The target is bacterial lipid-A-disaccharide synthase.

Target sequence: MCKIMISVGEASGDLHGASVASALKTIQPDVEIFGMGGQAMQAAGVNIVYDIADLGVIGFVEVIKNLPRLFKLRDDLVELMEKERPDALVIIDYPDFNMRLAKIAKQKGIPVISYISPTVWAWRRGRAKEVAEIVEKVAAIFPFEADVYQEAGANVTFVGHPLLDIVKTTMPKEEAYQYFGADPKRPIVLLLPGSRQQEILKLLPDMLAAGEKIAEQVQGTQFFLPVASTISREMLHNIIAEYKIPVVLTEKNTYDLMNIANVAIAASGTVTLEASLLNLPTVIIYRVATLTYLLGKLLIKIPYISLPNIIAGRKVVPELLQHAVTAENIAHEVIPVLCDPKVKNAMLQDLLEVRQKLGELGAVERVAREILAVANRPSGG

Starting minibinder: DDDDFRDFLRRQYEDFQDRFADWLFRYINGDDDDDIDVDDSLLEFFINFLIDFIEALEDFLEEQRRR

The two are predicted to dock like this:
Amino acid sequence: MCKIMISVGEASGDLHGASVASALKTIQPDVEIFGMGGQAMQAAGVNIVYDIADLGVIGFVEVIKNLPRLFKLRDDLVELMEKERPDALVIIDYPDFNMRLAKIAKQKGIPVISYISPTVWAWRRGRAKEVAEIVEKVAAIFPFEADVYQEAGANVTFVGHPLLDIVKTTMPKEEAYQYFGADPKRPIVLLLPGSRQQEILKLLPDMLAAGEKIAEQVQGTQFFLPVASTISREMLHNIIAEYKIPVVLTEKNTYDLMNIANVAIAASGTVTLEASLLNLPTVIIYRVATLTYLLGKLLIKIPYISLPNIIAGRKVVPELLQHAVTAENIAHEVIPVLCDPKVKNAMLQDLLEVRQKLGELGAVERVAREILAVANRPSGG
Amino acid sequence: DDDDFRDFLRRQYEDFQDRFADWLFRYINGDDDDDIDVDDSLLEFFINFLIDFIEALEDFLEEQRRR
Repeated sequence: MCKIMISVGEASGDLHGASVASALKTIQPDVEIFGMGGQAMQAAGVNIVYDIADLGVIGFVEVIKNLPRLFKLRDDLVELMEKERPDALVIIDYPDFNMRLAKIAKQKGIPVISYISPTVWAWRRGRAKEVAEIVEKVAAIFPFEADVYQEAGANVTFVGHPLLDIVKTTMPKEEAYQYFGADPKRPIVLLLPGSRQQEILKLLPDMLAAGEKIAEQVQGTQFFLPVASTISREMLHNIIAEYKIPVVLTEKNTYDLMNIANVAIAASGTVTLEASLLNLPTVIIYRVATLTYLLGKLLIKIPYISLPNIIAGRKVVPELLQHAVTAENIAHEVIPVLCDPKVKNAMLQDLLEVRQKLGELGAVERVAREILAVANRPSGG
Repeated sequence: DDDDFRDFLRRQYEDFQDRFADWLFRYINGDDDDDIDVDDSLLEFFINFLIDFIEALEDFLEEQRRR
């Protein structure tokens, strides 16, 4: 009997863990899976021994209060590993906690597979060497992530990016235009201000002011804003009411909307990669807090912040940061995409390159097979 | 000794830089872990680094005694 322990610490990891667990059970139905996770993993048949709902940290003071709980949790998970003796430990994201756990698993002879590993590929990282010494297998979701880990001595497989299987339209473009009430003969600009309230408050006003400038120069431009489930529609209405452009708020079928849009103005995040997969030209904007920005400039050299540019290794979409995030600068980047076929077509070709670098369909299935290959190895005993 | 300790500190500073870059990237590009303020997230980063630094220092000191 194959027994696998999975450790996730956040809601996004829980969704990934659930997908992996489902694929594991499809490939090897008698596999036993347990560990730390949430409701999605539980629904996929994982025996959740420790629920991540208790790990959330809100507020400055609560970080310090949680330290004893996290140490206790680590000790409890170590005891669980000793008791259950899993054939493999799978860690998914949550790198501070999970790398500590992985170290202990290695010391106890339990092979570790890392999926959604620390992001070592952007900065020529000694951390890649640490991961290589601890984990038995890295399931890499980016091609040059795989290169960096392999150069560091890790046993790595490029499994491809799971978004390839997730990003799917549900209707043809003609139906999507009707569904959203959009005129296919007029430009569509998509406003993607993020899913965090603080990001929306910092970024949406500049997007809307840019929208006014765009509408002045490109007659008939249509503006849509998909609303994240965590965000109040009333808050959005109040912000939008201060500007002179109509904005249609949408709730469902966001990939179908992205598929008919001509350009997006986006905060950074996985949405920028989703846009790339849907051939949606994008202008990326972002502000971090001033202290974080200054620390970043002093401590590290980051050429790009967005996933499409990082994946390509060059500027394939515009990025506007900090003081460069202005209505004028945003409009200046957006209008040529709408109006100049050469600019639009060049960006579309670059986005095709990004899409090609993400690998093939079936990433989660390949992750599951790598896990089982490690877990089913003879111990030599 | 003083050269070994200086080399240890250099490696720790490089590790700090790498982990800060990783934290910043995940904070900017994270979709699902909403509502944590950037200042609280940065504090959590510093605390986690400090915990690991203390462990590394203990290991370094033990290794120095065995040499």

Nothing here has been tested at the bench: all structures and effects on binding are model predictions.

The first variant has glutamate in place of the binder's Ile28 and glutamine in place of Glu55. Following these mutations, predicted binding is reduced. Ile28, in the first helix, rests against the target's Tyr286 and Val288, whereas Glu55, in the second, has no lasting partner. A charge in that nonpolar setting may be costly, but the variant cannot be placed reliably, and neither mutation is tested alone.

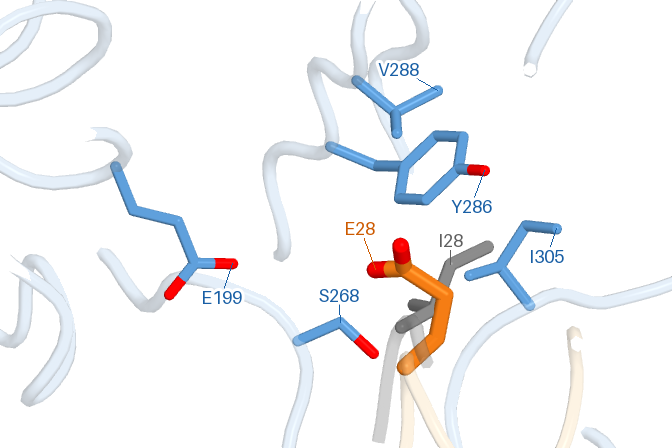
Glutamate in place of Ile28 near the target's Tyr286 and Val288, with the old side chain gray, the new one orange and target residues blue. Here and below, any dashes link polar atoms that lie close in one sampled model; the text counts only contacts that most of the models share.

With serine in place of Asp31 and glycine in place of Asp34, both in the loop between the helices, the binder is expected to bind about as strongly as before. Position 31 gives up a hydrogen bond to the target's Thr270, and both new residues only graze its Arg196. Neither aspartate appears essential, and the starting design remains the baseline.

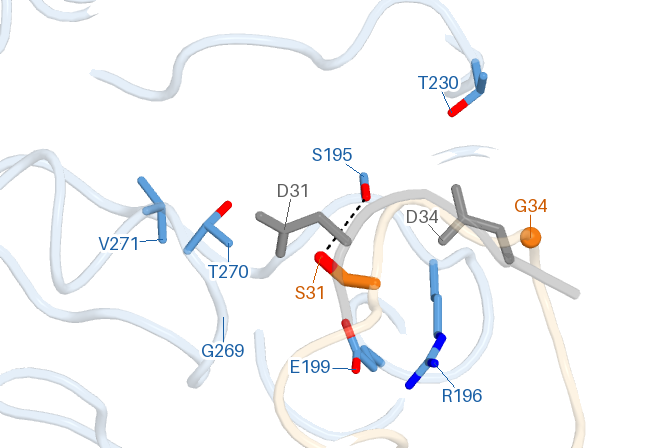
Serine and glycine in place of Asp31 and Asp34, near the target's Arg196 and Thr270.

Glutamine in place of Arg26, in the first helix, makes no appreciable difference to predicted complex formation. The arginine lies against the target's Pro95, while the shorter, neutral glutamine just reaches its Thr119. In this design, the proline contact seems dispensable.

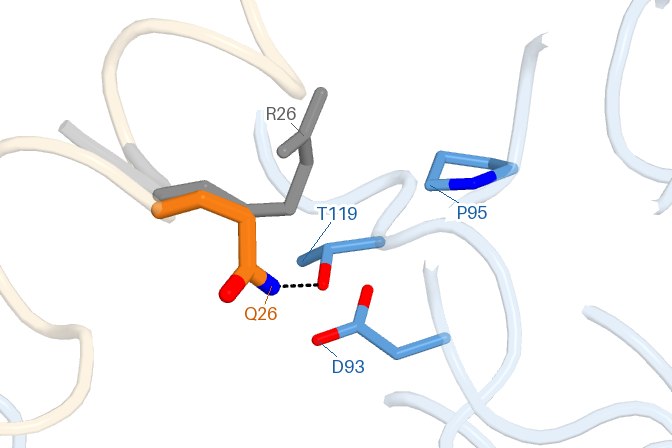
Glutamine in place of Arg26, with the target's Asp93, Pro95 and Thr119.

Versus the baseline, a variant with methionine in place of Ala21 and isoleucine in place of Asp33 is predicted to bind about equally well. Ala21, in the first helix, touches the target's Trp123 and Ile300; methionine keeps Trp123 and trades Ile300 for Leu298, Leu299 and Ile302. In the loop, isoleucine settles against the target's Ala11, Ser12 and Leu15, where aspartate made only glancing contact. The added nonpolar surface brings no net benefit.

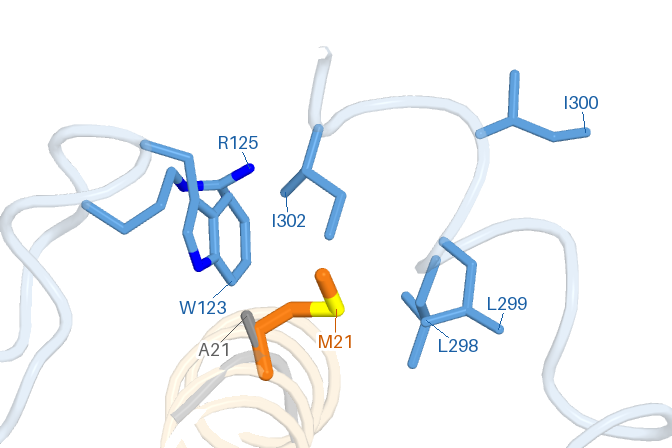
Methionine in place of Ala21, among the target's Trp123, Leu298, Leu299 and Ile302.

Following the introduction of valine in place of Asp18 and tryptophan in place of Phe46, computed binding is reduced. From the first helix, Asp18 forms a salt bridge with the target's Arg125 and a hydrogen bond to its Gly126 backbone. Valine can form neither and leans on the target's Trp123 and Arg124 instead. In the second helix, tryptophan loses the phenylalanine's faint contact with the target's Leu295. The missing polar bonds are a plausible cause, though either mutation could contribute.

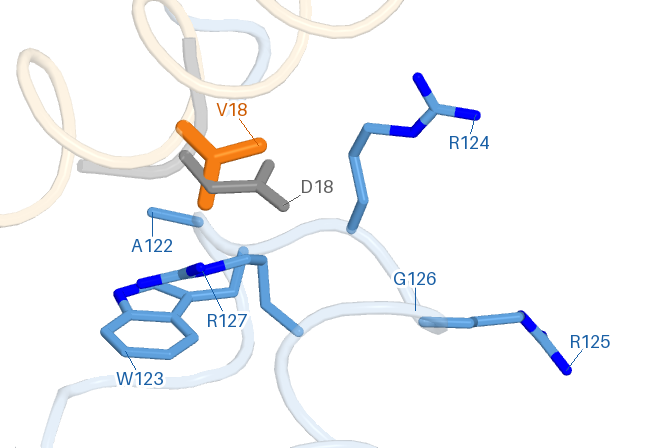
Valine in place of Asp18, beside the target's segment from Ala122 to Arg127.

With lysine in place of Phe16 and tyrosine in place of Gln17, the binder is predicted to bind much more weakly. Both original residues engage the target's Leu299 from the first helix, Phe16 by nonpolar packing and Gln17 by a hydrogen bond to its backbone. Lysine is a poor partner for leucine, and tyrosine may not reproduce the bond's geometry, but no dependable model of the complex emerges to confirm either idea.

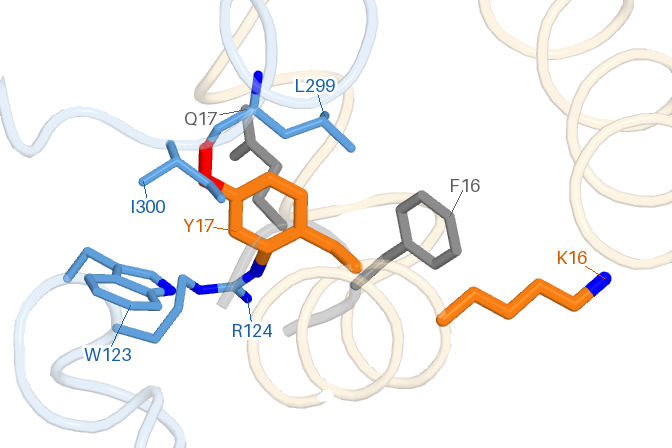
Lysine and tyrosine in place of Phe16 and Gln17, near the target's Leu299 and Ile300.

Isoleucine in place of Ala21 has essentially no consequence for predicted binding. It keeps the target's Ile300 as a neighbor and exchanges Trp123 for Trp121 and Ala122. As with methionine, there seems to be room for a larger hydrophobic group but no reward for it.

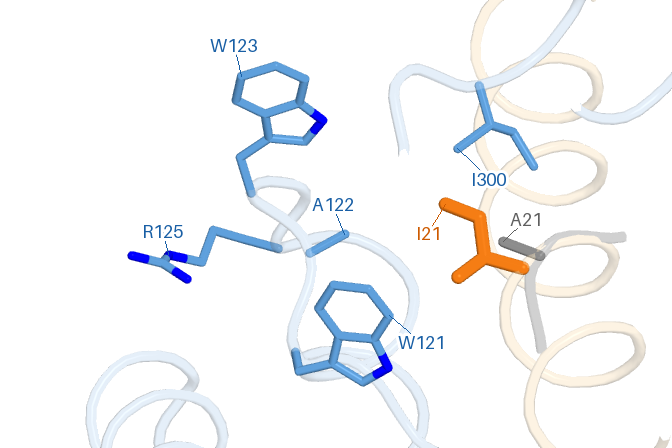
Isoleucine in place of Ala21, with the target's Trp121, Ala122 and Ile300.

Versus the baseline, the variant with tyrosine in place of Asp18 and aspartate in place of Ala21 is probably the weaker binder, as modelled. Tyrosine preserves the hydrogen bond to the target's Gly126 but not the salt bridge, and the new aspartate puts a charge against the target's Ile300 and Ile302. Either could be responsible, although both variants lacking Asp18 fare poorly, which suggests that its charge matters.

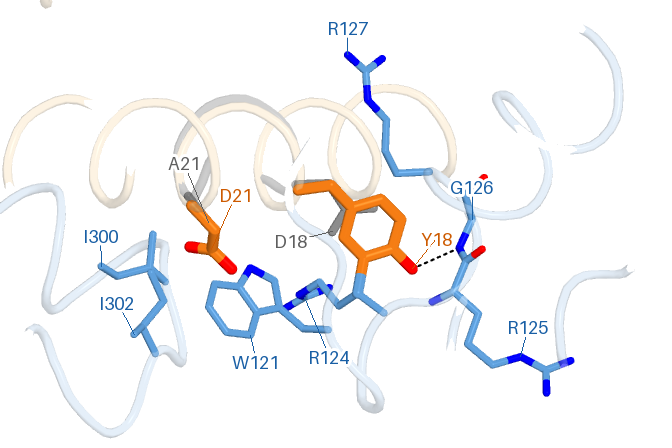
Tyrosine and aspartate in place of Asp18 and Ala21, near the target's Arg125, Gly126, Ile300 and Ile302.

Following the introduction of tryptophan in place of Tyr27, late in the first helix, predicted binding is enhanced. Both residues pack against the target's Arg196 and hydrogen-bond to it through their own backbone, but the tyrosine's bond to the target's Gln198 gives way to one with Tyr286. Elsewhere, the binder's Glu14 gains a salt bridge with the target's Arg124. The broader indole ring may fit better alongside the arginine. This variant becomes the baseline.

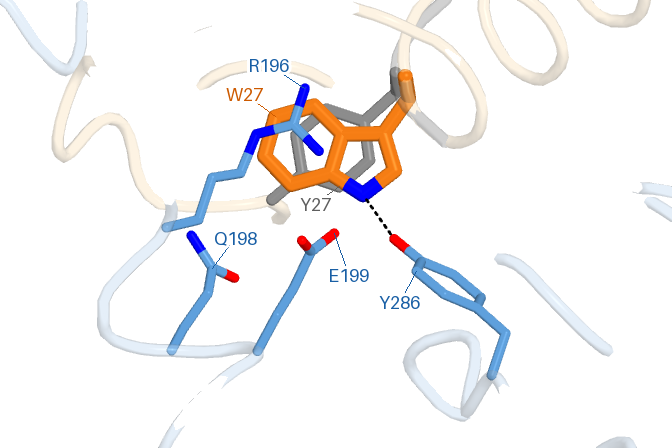
Tryptophan in place of Tyr27, with the target's Arg196, Gln198 and Tyr286.

With arginine in place of Asp31 and isoleucine in place of Asp32, the binder is expected to bind far more strongly. Arg31 exchanges the hydrogen bond to the target's Thr270 for a salt bridge with its Asp93 and a backbone-mediated bond to its Ser12. Asp32 paired with the target's Arg196 but also sat near the like charge of its Glu10; isoleucine removes both interactions and bonds to Arg196 through its own backbone. The binder's Trp27 also gains a hydrogen bond to the target's Glu199. A less negative loop probably suits this acidic patch, though the two contributions cannot be separated. Both mutations join Trp27 in the baseline.

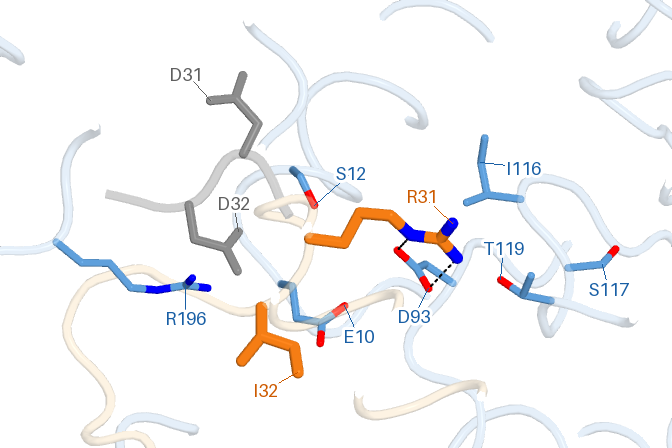
Arginine and isoleucine in place of Asp31 and Asp32, near the target's Glu10, Ser12, Asp93 and Arg196, with the old binder overlaid on the new pose.

Lysine in place of Glu14, in the first helix, leaves predicted complex formation about the same. The salt bridge with the target's Arg124 disappears, and the lysine's backbone hydrogen-bonds to that residue instead. Tolerance of a charge reversal suggests that this ion pair contributes little.

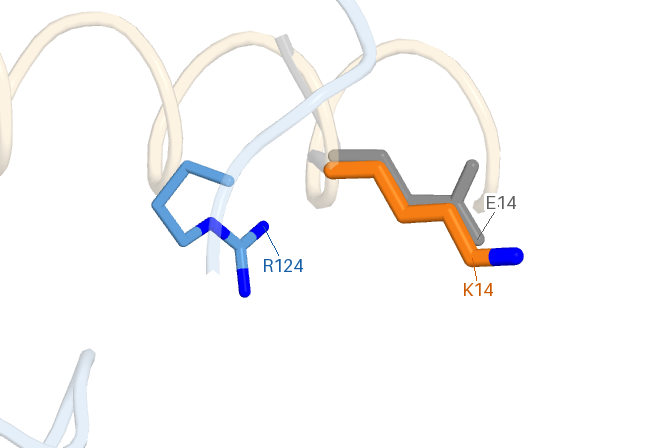
Lysine in place of Glu14, beside the target's Arg124.

Versus the baseline, the variant with proline in place of Asp34 is predicted to be a comparable binder. This loop aspartate now hydrogen-bonds to the target's Ser195 and forms a salt bridge with its Arg196, whereas proline only brushes them. As with glycine earlier, the carboxylate appears expendable.

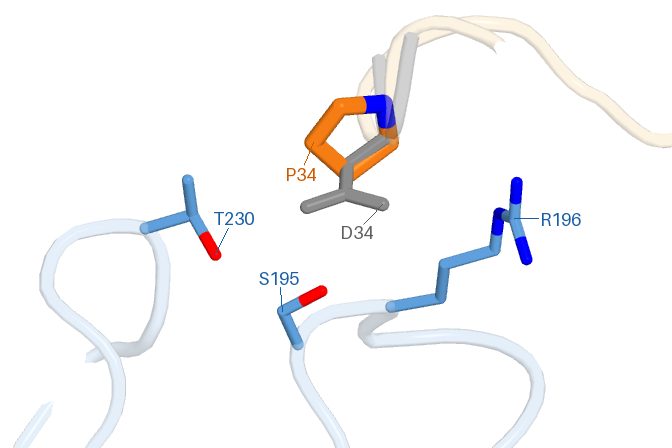
Proline in place of Asp34, near the target's Ser195, Arg196 and Thr230.

Following the introduction of lysine in place of Arg26, computed binding is sharply reduced. In this baseline, Arg26 forms salt bridges with the target's Glu10 and Asp93 and lies against its Pro95. Lysine keeps both bridges but loses the proline, while the binder's Asp40 and Leu43 lose contacts with the target's Phe60 backbone and Val63, respectively. These changes hardly explain so large a drop. Since glutamine was tolerated in the starting design, arginine may matter only in the newer setting.

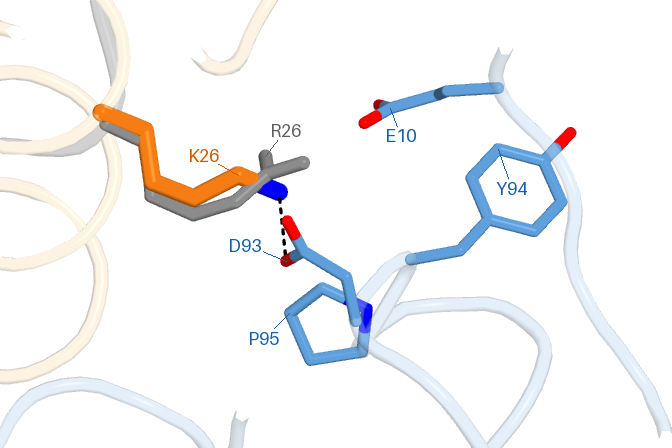
Lysine in place of Arg26, with the target's Glu10, Asp93 and Pro95.

The best design carries Trp27, Arg31 and Ile32, and is predicted to bind far better than the starting one, with a confidently modelled interface.

Final sequence: DDDDFRDFLRRQYEDFQDRFADWLFRWINGRIDDDIDVDDSLLEFFINFLIDFIEALEDFLEEQRRR

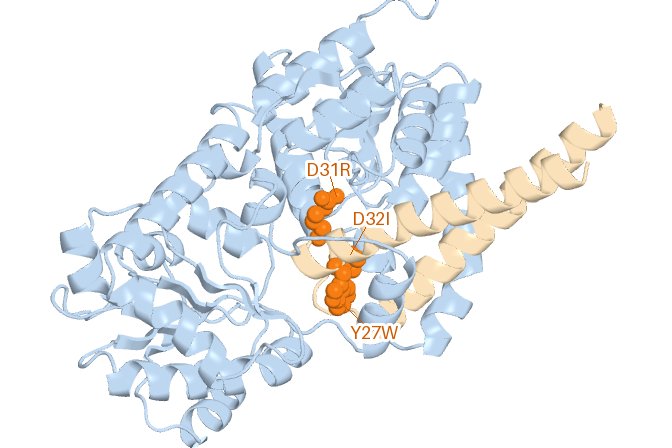
The final complex, with the target pale blue, the binder pale orange and side chains that differ from the start as orange spheres.

The predictions favor tryptophan at binder position 27, against the target's Arg196, and Arg31 together with Ile32, which with Arg26 presents positive charge to the target's Glu10 and Asp93. They also favor, on evidence from paired mutations only, keeping Phe16 and Gln17 at the target's Leu299, an acidic residue at 18 facing its arginine-rich segment, and hydrophobic residues at 21 and 28. The binder's Phe20, Phe25, Leu43, Ile47 and Ile51 supply further nonpolar packing in the model but are untested. Positions 14 and 34 tolerate quite different side chains, and extra bulk at 21 gains nothing. The changes to avoid are lysine at 26 in the final design and, less certainly, removing Asp18 or placing charges at 16, 21 or 28, where the target offers largely hydrophobic surfaces.